# Side-chain edits in a minibinder against FliT

The target was the flagellar protein FliT from an unclassified Halomonas.

Target sequence: MTPVENVVAAYEKLLAHSTSRLALAREGHWAQLAQQEADYLAEVESLKTLEARYQRAIEGNTAGVRRKAALIERILKQDRQIQQLAASHRDELRDLMDDSRHRRDLSKLYSAGAGIPSDNQGLR

Starting binder sequence: MKKEIFNKLSEEEKEAIDEILKEADKKEKEDSGAYYRALLQMFAALPKMPKEGYSASDIVNFFEDSVNEFKKKLKLR

A model of the two together, with the target as the first chain:
């Protein structure tokens, strides 16, 4: 493979992994996604190292630059989609927190004898 | 399913998680790469927290350690 072909192939592999990550996030498989995250970031670092090695060859190949940019755009879009899914899951947890507090606040109001002040021992 | 796991958490654990969610929401715009990945680690850990008897400080420390590790891996501030 030429240097440009090696870099493009590495971006294509990263996109395939990114697509798998997005599928896990859509399915709510957070443990599997979290388990892969170190491996995914290691692939990104390996790709940055490979790209730095062949930077001049890439800059001289207009088709290669365009292909690389298109792959990067798709990978970044998928990363934003994963972030949005994680934010939605965060919001679900926040809603559960708000519901738990509301139920607890109502319990305190009723326990404070808002309607049942018979005696101190009966107000537990 | 997530509601069932959440309901098994102690009130102390729930408060720690709520603090984390507020911090992540506030920091998302500044450093979304590290914070969102730390949230993923916390999401993976949530089902185990009731069984393992995490304290509130353990949960906060787990999240903050995750943020710091991902900042290092991402070479962010």
């Amino acid at each position: 493979m030429t240097p440009v072909e090696n870099v493009v192939a590495a971006y294509e592999k990263l996109l395939a992994h990114s697509t798998s990550r997005l599928a896990l996030a859509r399915e709510g498989h957070w443990a599997q996604l979290a388990q892969q995250e170190a491996d995914y970031l290691a692939e990104v670092e390996s790709l940055k190292t490979l790209e730095a090695r062949y930077q001049r060859a890439i800059e001289g190949n207009t088709a290669g630059v365009r292909r690389k940019a298109a792959l990067i755009e798709r990978i970044l879009k998928q990363d934003r989609q994963i972030q949005q899914l994680a934010a939605s899951h965060r919001d679900e947890l926040r809603d559960l927190m708000d519901d738990s507090r509301h139920r607890r606040d109502l319990s305190k109001l009723y326990s404070a004898g808002a309607g049942i002040p018979s005696d101190n021992q009966g107000l537990r | 399913m997530k509601k069932e796991i959440f309901n098994k958490l102690s009130e102390e654990e729930k408060e720690a998680i709520d603090e984390i969610l507020k911090e992540a929401d506030k920091k998302e715009k500044e450093d979304s790469g590290a914070y969102y990945r730390a949230l993923l680690q916390m999401f993976a850990a949530l089902p185990k927290m009731p069984k393992e008897g995490y304290s509130a400080s353990d949960i906060v420390n787990f999240f903050e350690d995750s943020v710091n590790e991902f900042k290092k891996k991402l070479k962010l501030r």

All structures were computed, and whether an edit strengthened, weakened or preserved binding was likewise decided by calculation rather than measurement.

The first variant carried D25→E in helix 2 of the binder, where the aspartate lay against target R90 and formed a salt bridge with it. When this edit was put into the binder, predicted affinity rose. The glutamate still rested on R90 but paired its charge with target R94, so its extra methylene may have given a better fit along these arginines. This variant became the parent sequence, the basis for further edits.

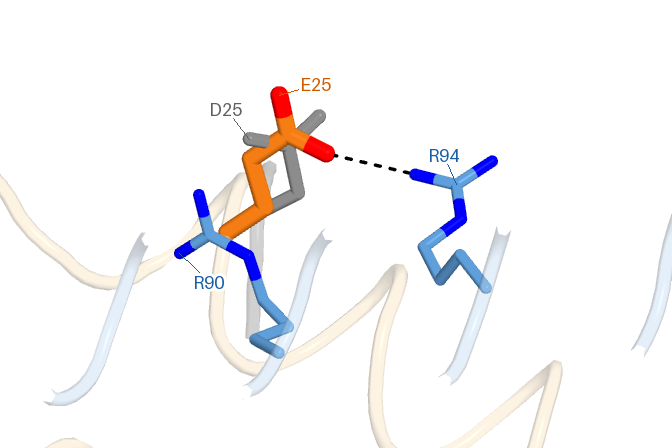
D25→E beside target R90 and R94, with the old side chain in gray, the new one in orange and target residues in blue. These views use one predicted model apiece and draw its polar contacts as dashes; the text follows the consensus of the predictions, so the two can differ.

The edit F43→R replaced a helix 3 phenylalanine that sat among target W30, A86, H89, R90 and L93. The variant was expected to bind far less tightly than the parent sequence and was set aside. No reliable bound arrangement emerged. The ring had occupied a largely nonpolar pocket, where an arginine would probably be costly to bury, especially beside target R90.

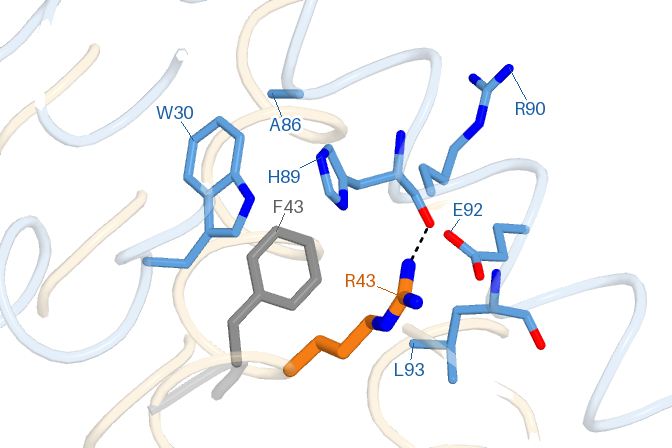
F43→R among target W30, A86, H89, R90, E92 and L93.

In R37→E, the edited helix 3 arginine had formed salt bridges with target E37 and D79, touched L41 and lain near the like-charged R21. Set against the parent sequence, the variant was predicted to bind much more weakly, and it was dropped. Its complex could not be modelled with confidence. Reversing the charge presumably turned attraction to the target's carboxylates into repulsion.

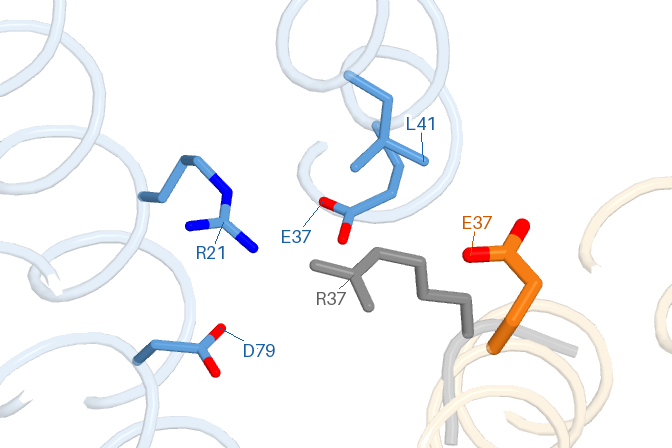
Binder edit R37→E with target R21, E37, L41 and D79.

The next variant combined M49→L in helix 3 with R77→K at the binder's C terminus. The methionine had no consistent target contact, while the arginine lay against target E45 and near the positive charge of target K48. Following these edits, the binder was predicted to bind much more strongly, and both entered the parent sequence. Neither new residue held a lasting contact. Elsewhere, binder M1, K14 and L46 gained contact with target L96, M97 and L93, respectively, while binder L21 left target M97 and binder K22 left the like-charged target R94. Reduced repulsion or altered internal packing may have helped, but neither edit could be credited alone.

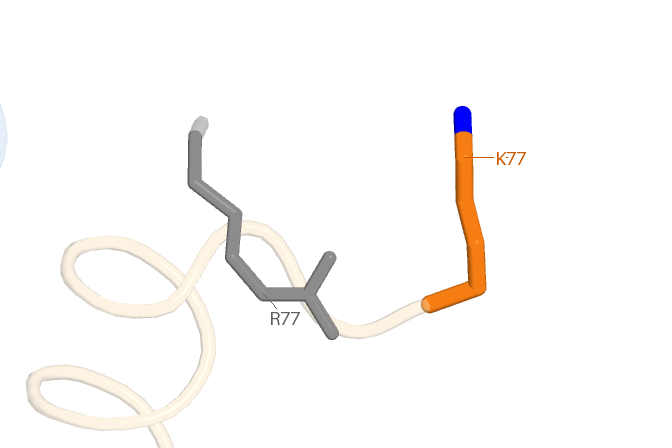
R77→K, with the earlier binder superimposed on the variant's pose and no target residue near enough to draw.

The edit Y36→N changed a helix 3 tyrosine that hydrogen-bonded to target R21 and D79 and lay against D79, I82 and Q83. Computed binding with this edit worsened sharply, and the tyrosine was retained. The variant had no dependable placement on FliT. Asparagine can form hydrogen bonds, but it was probably too short to reach the same partners or cover the same surface.

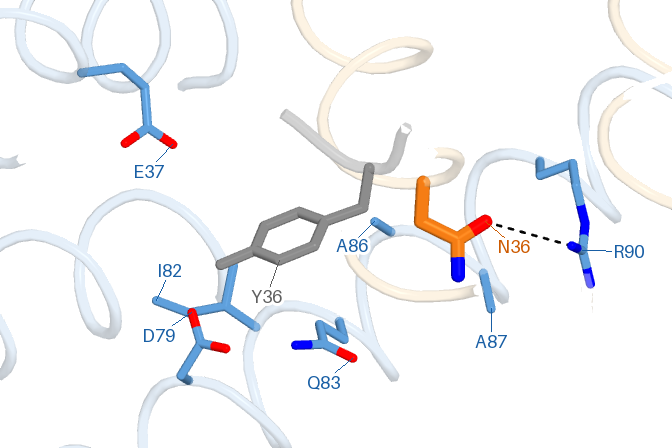
Y36→N near target residues including D79, I82, Q83 and A86.

The edits L39→E and F43→L were made together in helix 3, where the leucine touched target R90 and the phenylalanine filled the pocket between target W30 and L93. The resulting complex was predicted to be far looser than that of the parent sequence, and neither edit was kept. No trustworthy structure was obtained. A carboxylate in place of a nonpolar side chain, an underfilled pocket, or both could have been responsible.

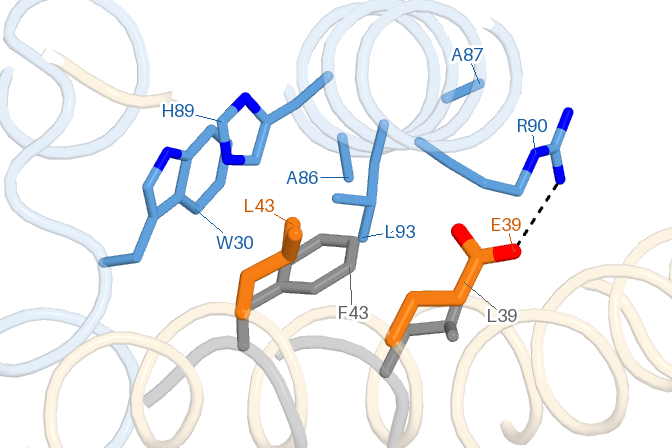
L39→E and F43→L with target W30, A86, A87, H89, R90 and L93.

The edit E25→D shortened the helix 2 glutamate, which rested on target R90, paired with R94 and lay near the like-charged D91. When aspartate was put back, predicted affinity fell steeply, so glutamate stayed. The aspartate formed salt bridges with both arginines but no longer nestled against R90, and binder M1, Q41 and K75 lost contacts elsewhere. Together with the first variant, this suggested that side-chain length mattered here beyond charge pairing alone.

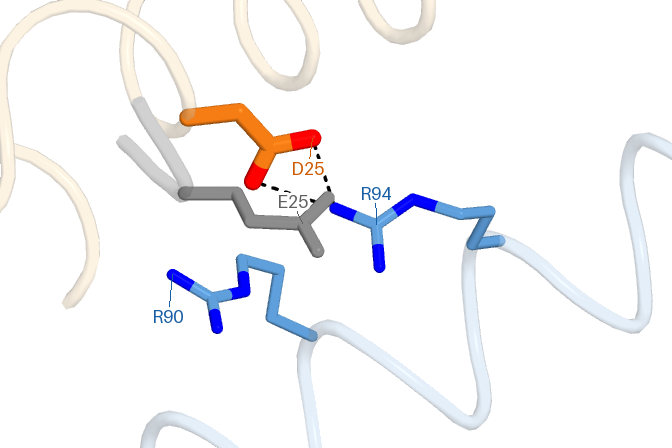
E25→D beside target R90 and R94.

In E15→Q, the edited helix 2 glutamate had formed a salt bridge with target R101. The variant was expected to bind less tightly than the parent sequence and was not carried forward. Glutamine only grazed R101, and binder M1 lost contact with target L96. Since the two side chains are similar in size, the missing charge was the likely cause.

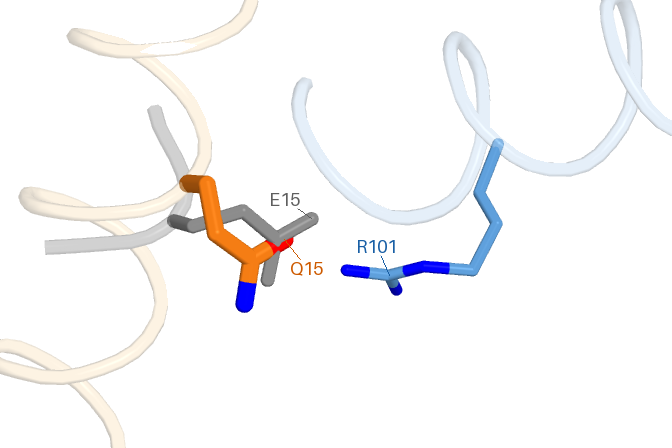
E15→Q beside target R101.

The edit L46→I exchanged a helix 3 leucine, which lay against target L93, for its isomer. Compared with the parent sequence, the variant was predicted to bind more tightly, and it became the new parent sequence. Isoleucine made only glancing contact with L93, and nothing was gained elsewhere, so the contacts did not explain the improvement.

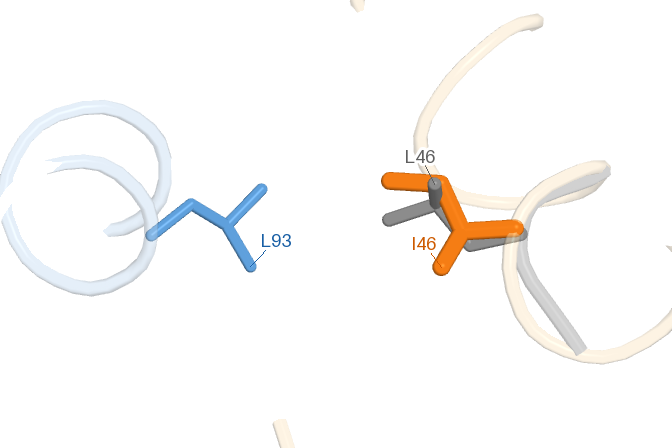
L46→I beside target L93.

Another variant paired K2→I in the binder's N-terminal loop with Y36→F in helix 3. The lysine had no regular partner, whereas the tyrosine hydrogen-bonded to target R21 and D79 and lay against D79 and Q83. Following these edits, modelled binding was much weaker, and both were discarded. The isoleucine settled on target H89, E92 and L93, while the phenylalanine touched target Q83 and A86 without the former hydrogen bonds. Losing the hydroxyl may have hurt, but this variant could not separate the two effects.

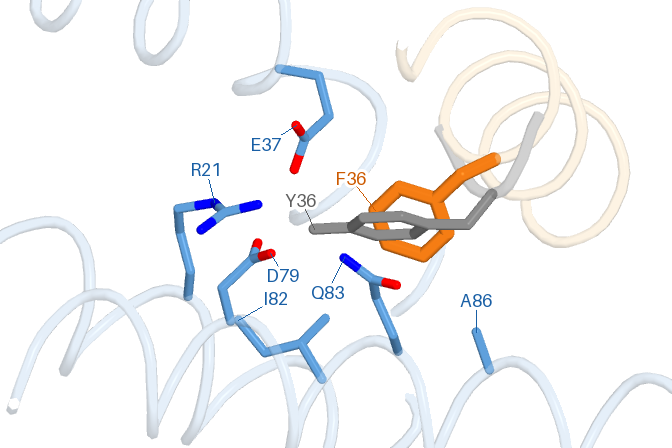
Y36→F with target R21, E37, D79, I82, Q83 and A86.

The edit K2→I was then made alone, again replacing the loop lysine that had no fixed contact. Predicted binding with this edit worsened greatly, and lysine was retained. Isoleucine again lay on target H89, E92 and L93, while binder M1 lost L93 and binder K3 shifted onto target L96. The rearranged N terminus may have fitted less well despite its new contacts. Because this edit sufficed for a large loss, the effect of Y36→F alone remained unknown.

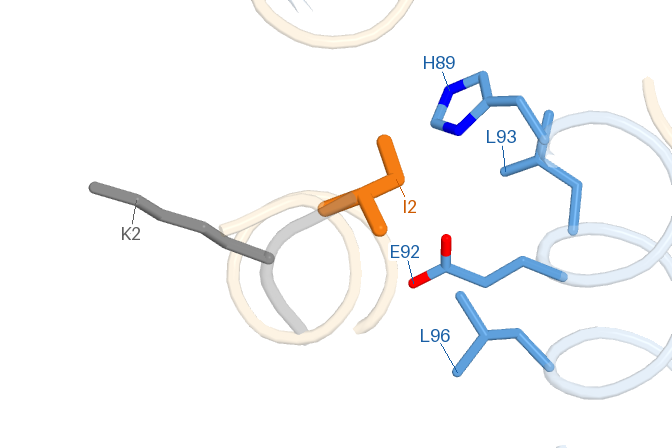
K2→I with target H89, E92, L93 and L96.

The edit A44→Y enlarged a helix 3 alanine that sat against target A31. The complex bearing it was predicted to be far looser than that of the parent sequence, and the edit was rejected. The binder found no well-defined position on the target. Facing alanines let helices approach closely, and there was probably no room for an aromatic ring.

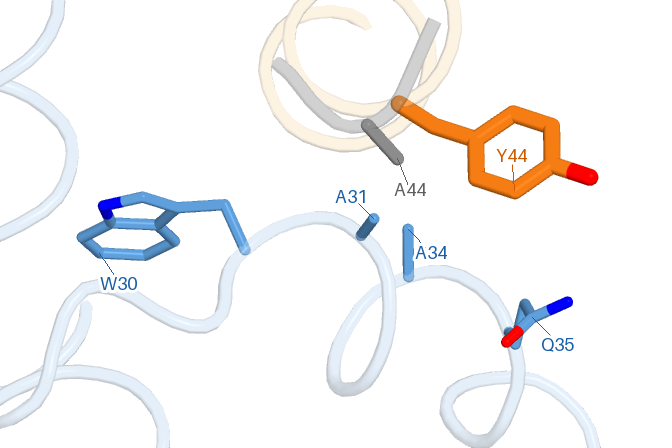
A44→Y near target W30, A31, A34 and Q35.

In Y36→A, a methyl group replaced the helix 3 side chain that hydrogen-bonded to target R21 and D79 and touched Q83. When this edit was introduced, computed affinity fell sharply, and the parent sequence stood. No convincing complex was found. As with asparagine, the likely cause was the combined loss of the ring's surface and the hydroxyl's reach.

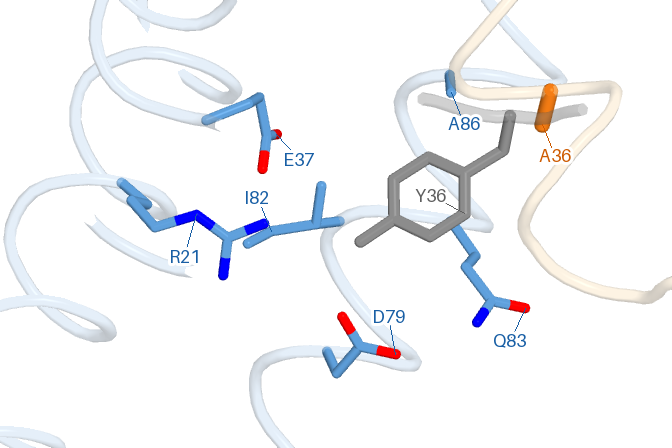
Y36→A with target R21, E37, D79, I82, Q83 and A86.

The edit L39→T altered the helix 3 leucine that leaned on target R90. The variant was expected to bind far less tightly than the parent sequence and was set aside. Threonine scarcely reached R90, binder Y36 lost its hydrogen bond to target R21 while gaining contact with A86, and binder L21 parted from target R94. The longer, nonpolar leucine probably both covered the arginine's aliphatic stem and helped seat its own neighbours.

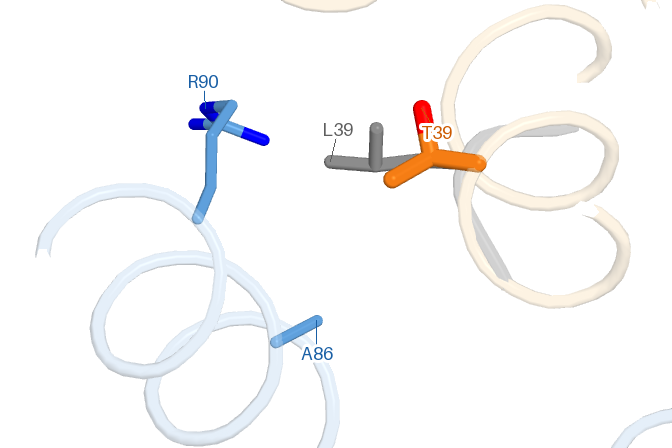
L39→T beside target A86 and R90.

The edits D18→E in helix 2 and P47→Q in helix 3 came together. The aspartate touched target M97 and formed a salt bridge with R101, while the proline had no persistent target contact. Against the parent sequence, the variant was predicted to bind much more weakly, and it was dropped. Its bound structure was too uncertain to interpret. Replacing a proline can reshape a helix, but the loss could not be assigned to either edit.

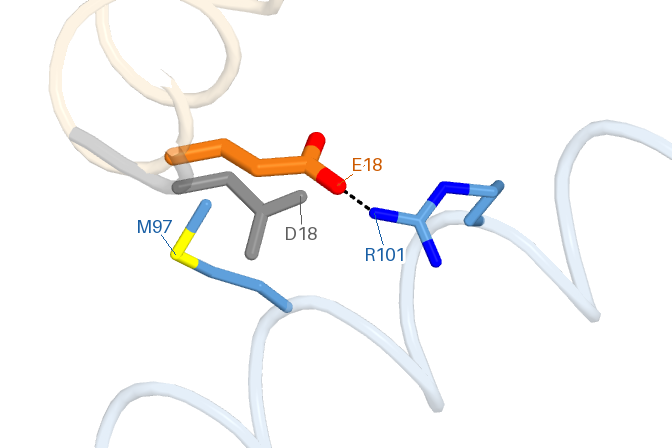
D18→E beside target M97 and R101.

The edit D18→E, at the same contact with target M97 and R101, was next combined with N7→E in helix 1, where asparagine just brushed target R103. Following these edits, the binder was predicted to bind about as strongly as before, and the parent sequence was kept. Binder E7 gained a salt bridge with target R103. Binder E18 kept its bridge to target R101 but left M97 and approached the like-charged D98, so gains and losses may have cancelled. The result cast suspicion on P47→Q in the preceding variant without isolating it.

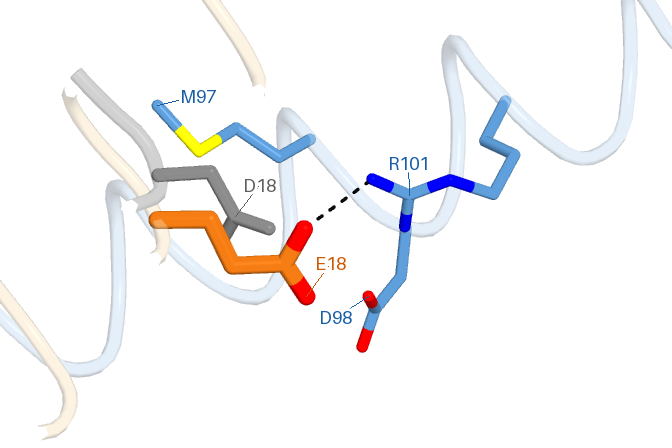
D18→E with target M97, D98 and R101.

A further variant joined K14→Q in helix 2 to R37→P in helix 3. The lysine touched target M97 and hydrogen-bonded to S100, and the arginine paired with target E37 and D79 and touched L41. Modelled binding with these edits worsened greatly, and neither was adopted. The binder could not be placed reliably. Proline removed the arginine's charge and may have distorted the helix, although the lysine edit could also have contributed.

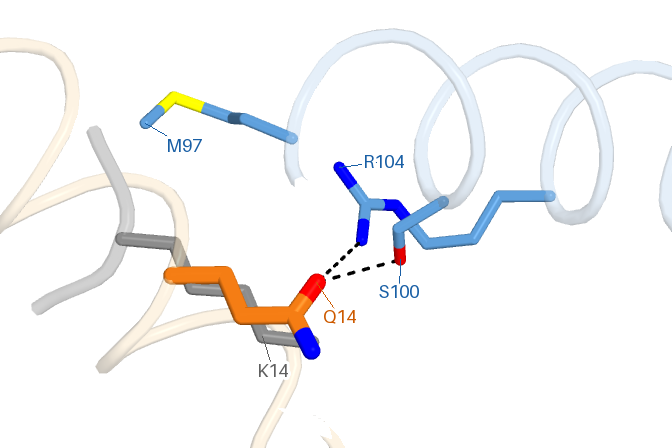
K14→Q with target M97, S100 and R104.

The edit E28→D shortened a helix 2 glutamate that formed a salt bridge with target R90. The complex was predicted to be about as tight as that of the parent sequence, which stayed in place. The aspartate hydrogen-bonded to target Q83 instead, and one polar contact apparently made up for the other.

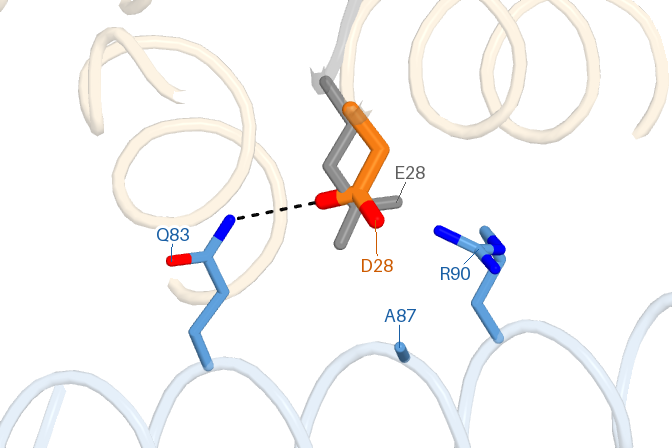
E28→D near target Q83, A87 and R90.

The edit A44→R returned to the helix 3 alanine facing target A31. When arginine was put there, predicted affinity dropped steeply, and alanine was retained. No credible binding arrangement emerged. A flexible, charged side chain thus fared as poorly as the aromatic one, pointing to lack of space as the shared cause.

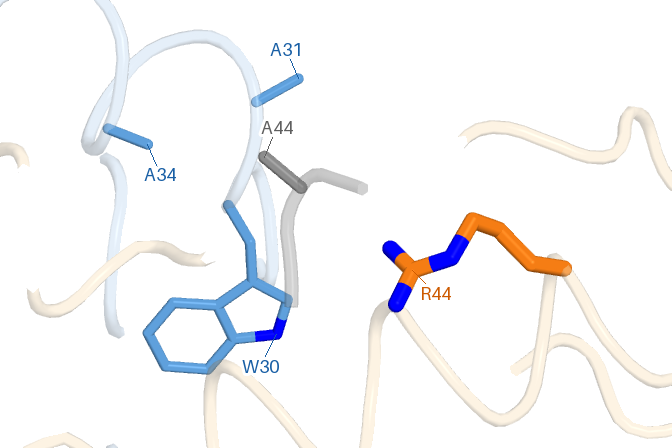
A44→R near target W30, A31 and A34, with the variant superimposed on the earlier design's pose.

The best design carried D25→E, L46→I, M49→L and R77→K. Its interface was modelled with confidence, and it was predicted to bind far more strongly than the starting binder.

Final binder sequence: MKKEIFNKLSEEEKEAIDEILKEAEKKEKEDSGAYYRALLQMFAAIPKLPKEGYSASDIVNFFEDSVNEFKKKLKLK

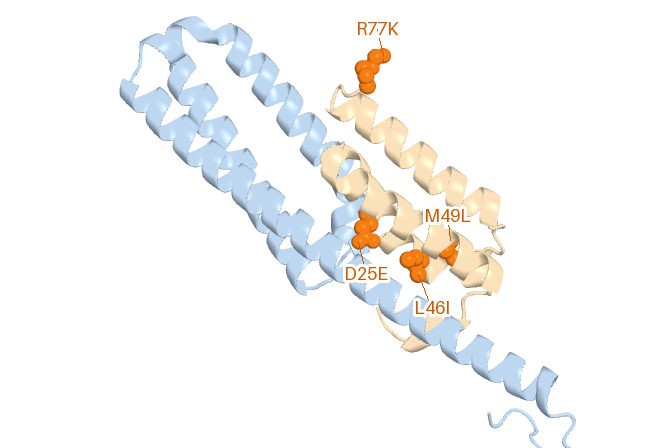
The whole final complex, with the target in pale blue, the binder in pale orange and side chains that differ from the start as orange spheres.

Overall, the predictions favored a binder anchored by helix 3. They preferred phenylalanine at 43 for the pocket between target W30 and L93, leucine at 39 against target R90, and a small alanine at 44 opposite target A31. On the more polar side, they favored tyrosine at 36, reaching target R21 and D79, and arginine at 37, pairing with target E37 and D79. Along binder helix 2, they favored acidic side chains facing the target's arginines, particularly glutamate at 15 for R101 and at 25 for R90 and R94, while either acid served at 28. Isoleucine at 46, and leucine at 49 together with lysine at 77, were preferred despite little direct contact.

The predictions argued against bulk at binder position 44, arginine at 43, short side chains at 36, threonine at 39, charge reversal at 37, aspartate at 25, loss of charge at 15 and isoleucine at 2. Added contacts were not enough in themselves, since new packing or an extra salt bridge sometimes accompanied much weaker predicted binding.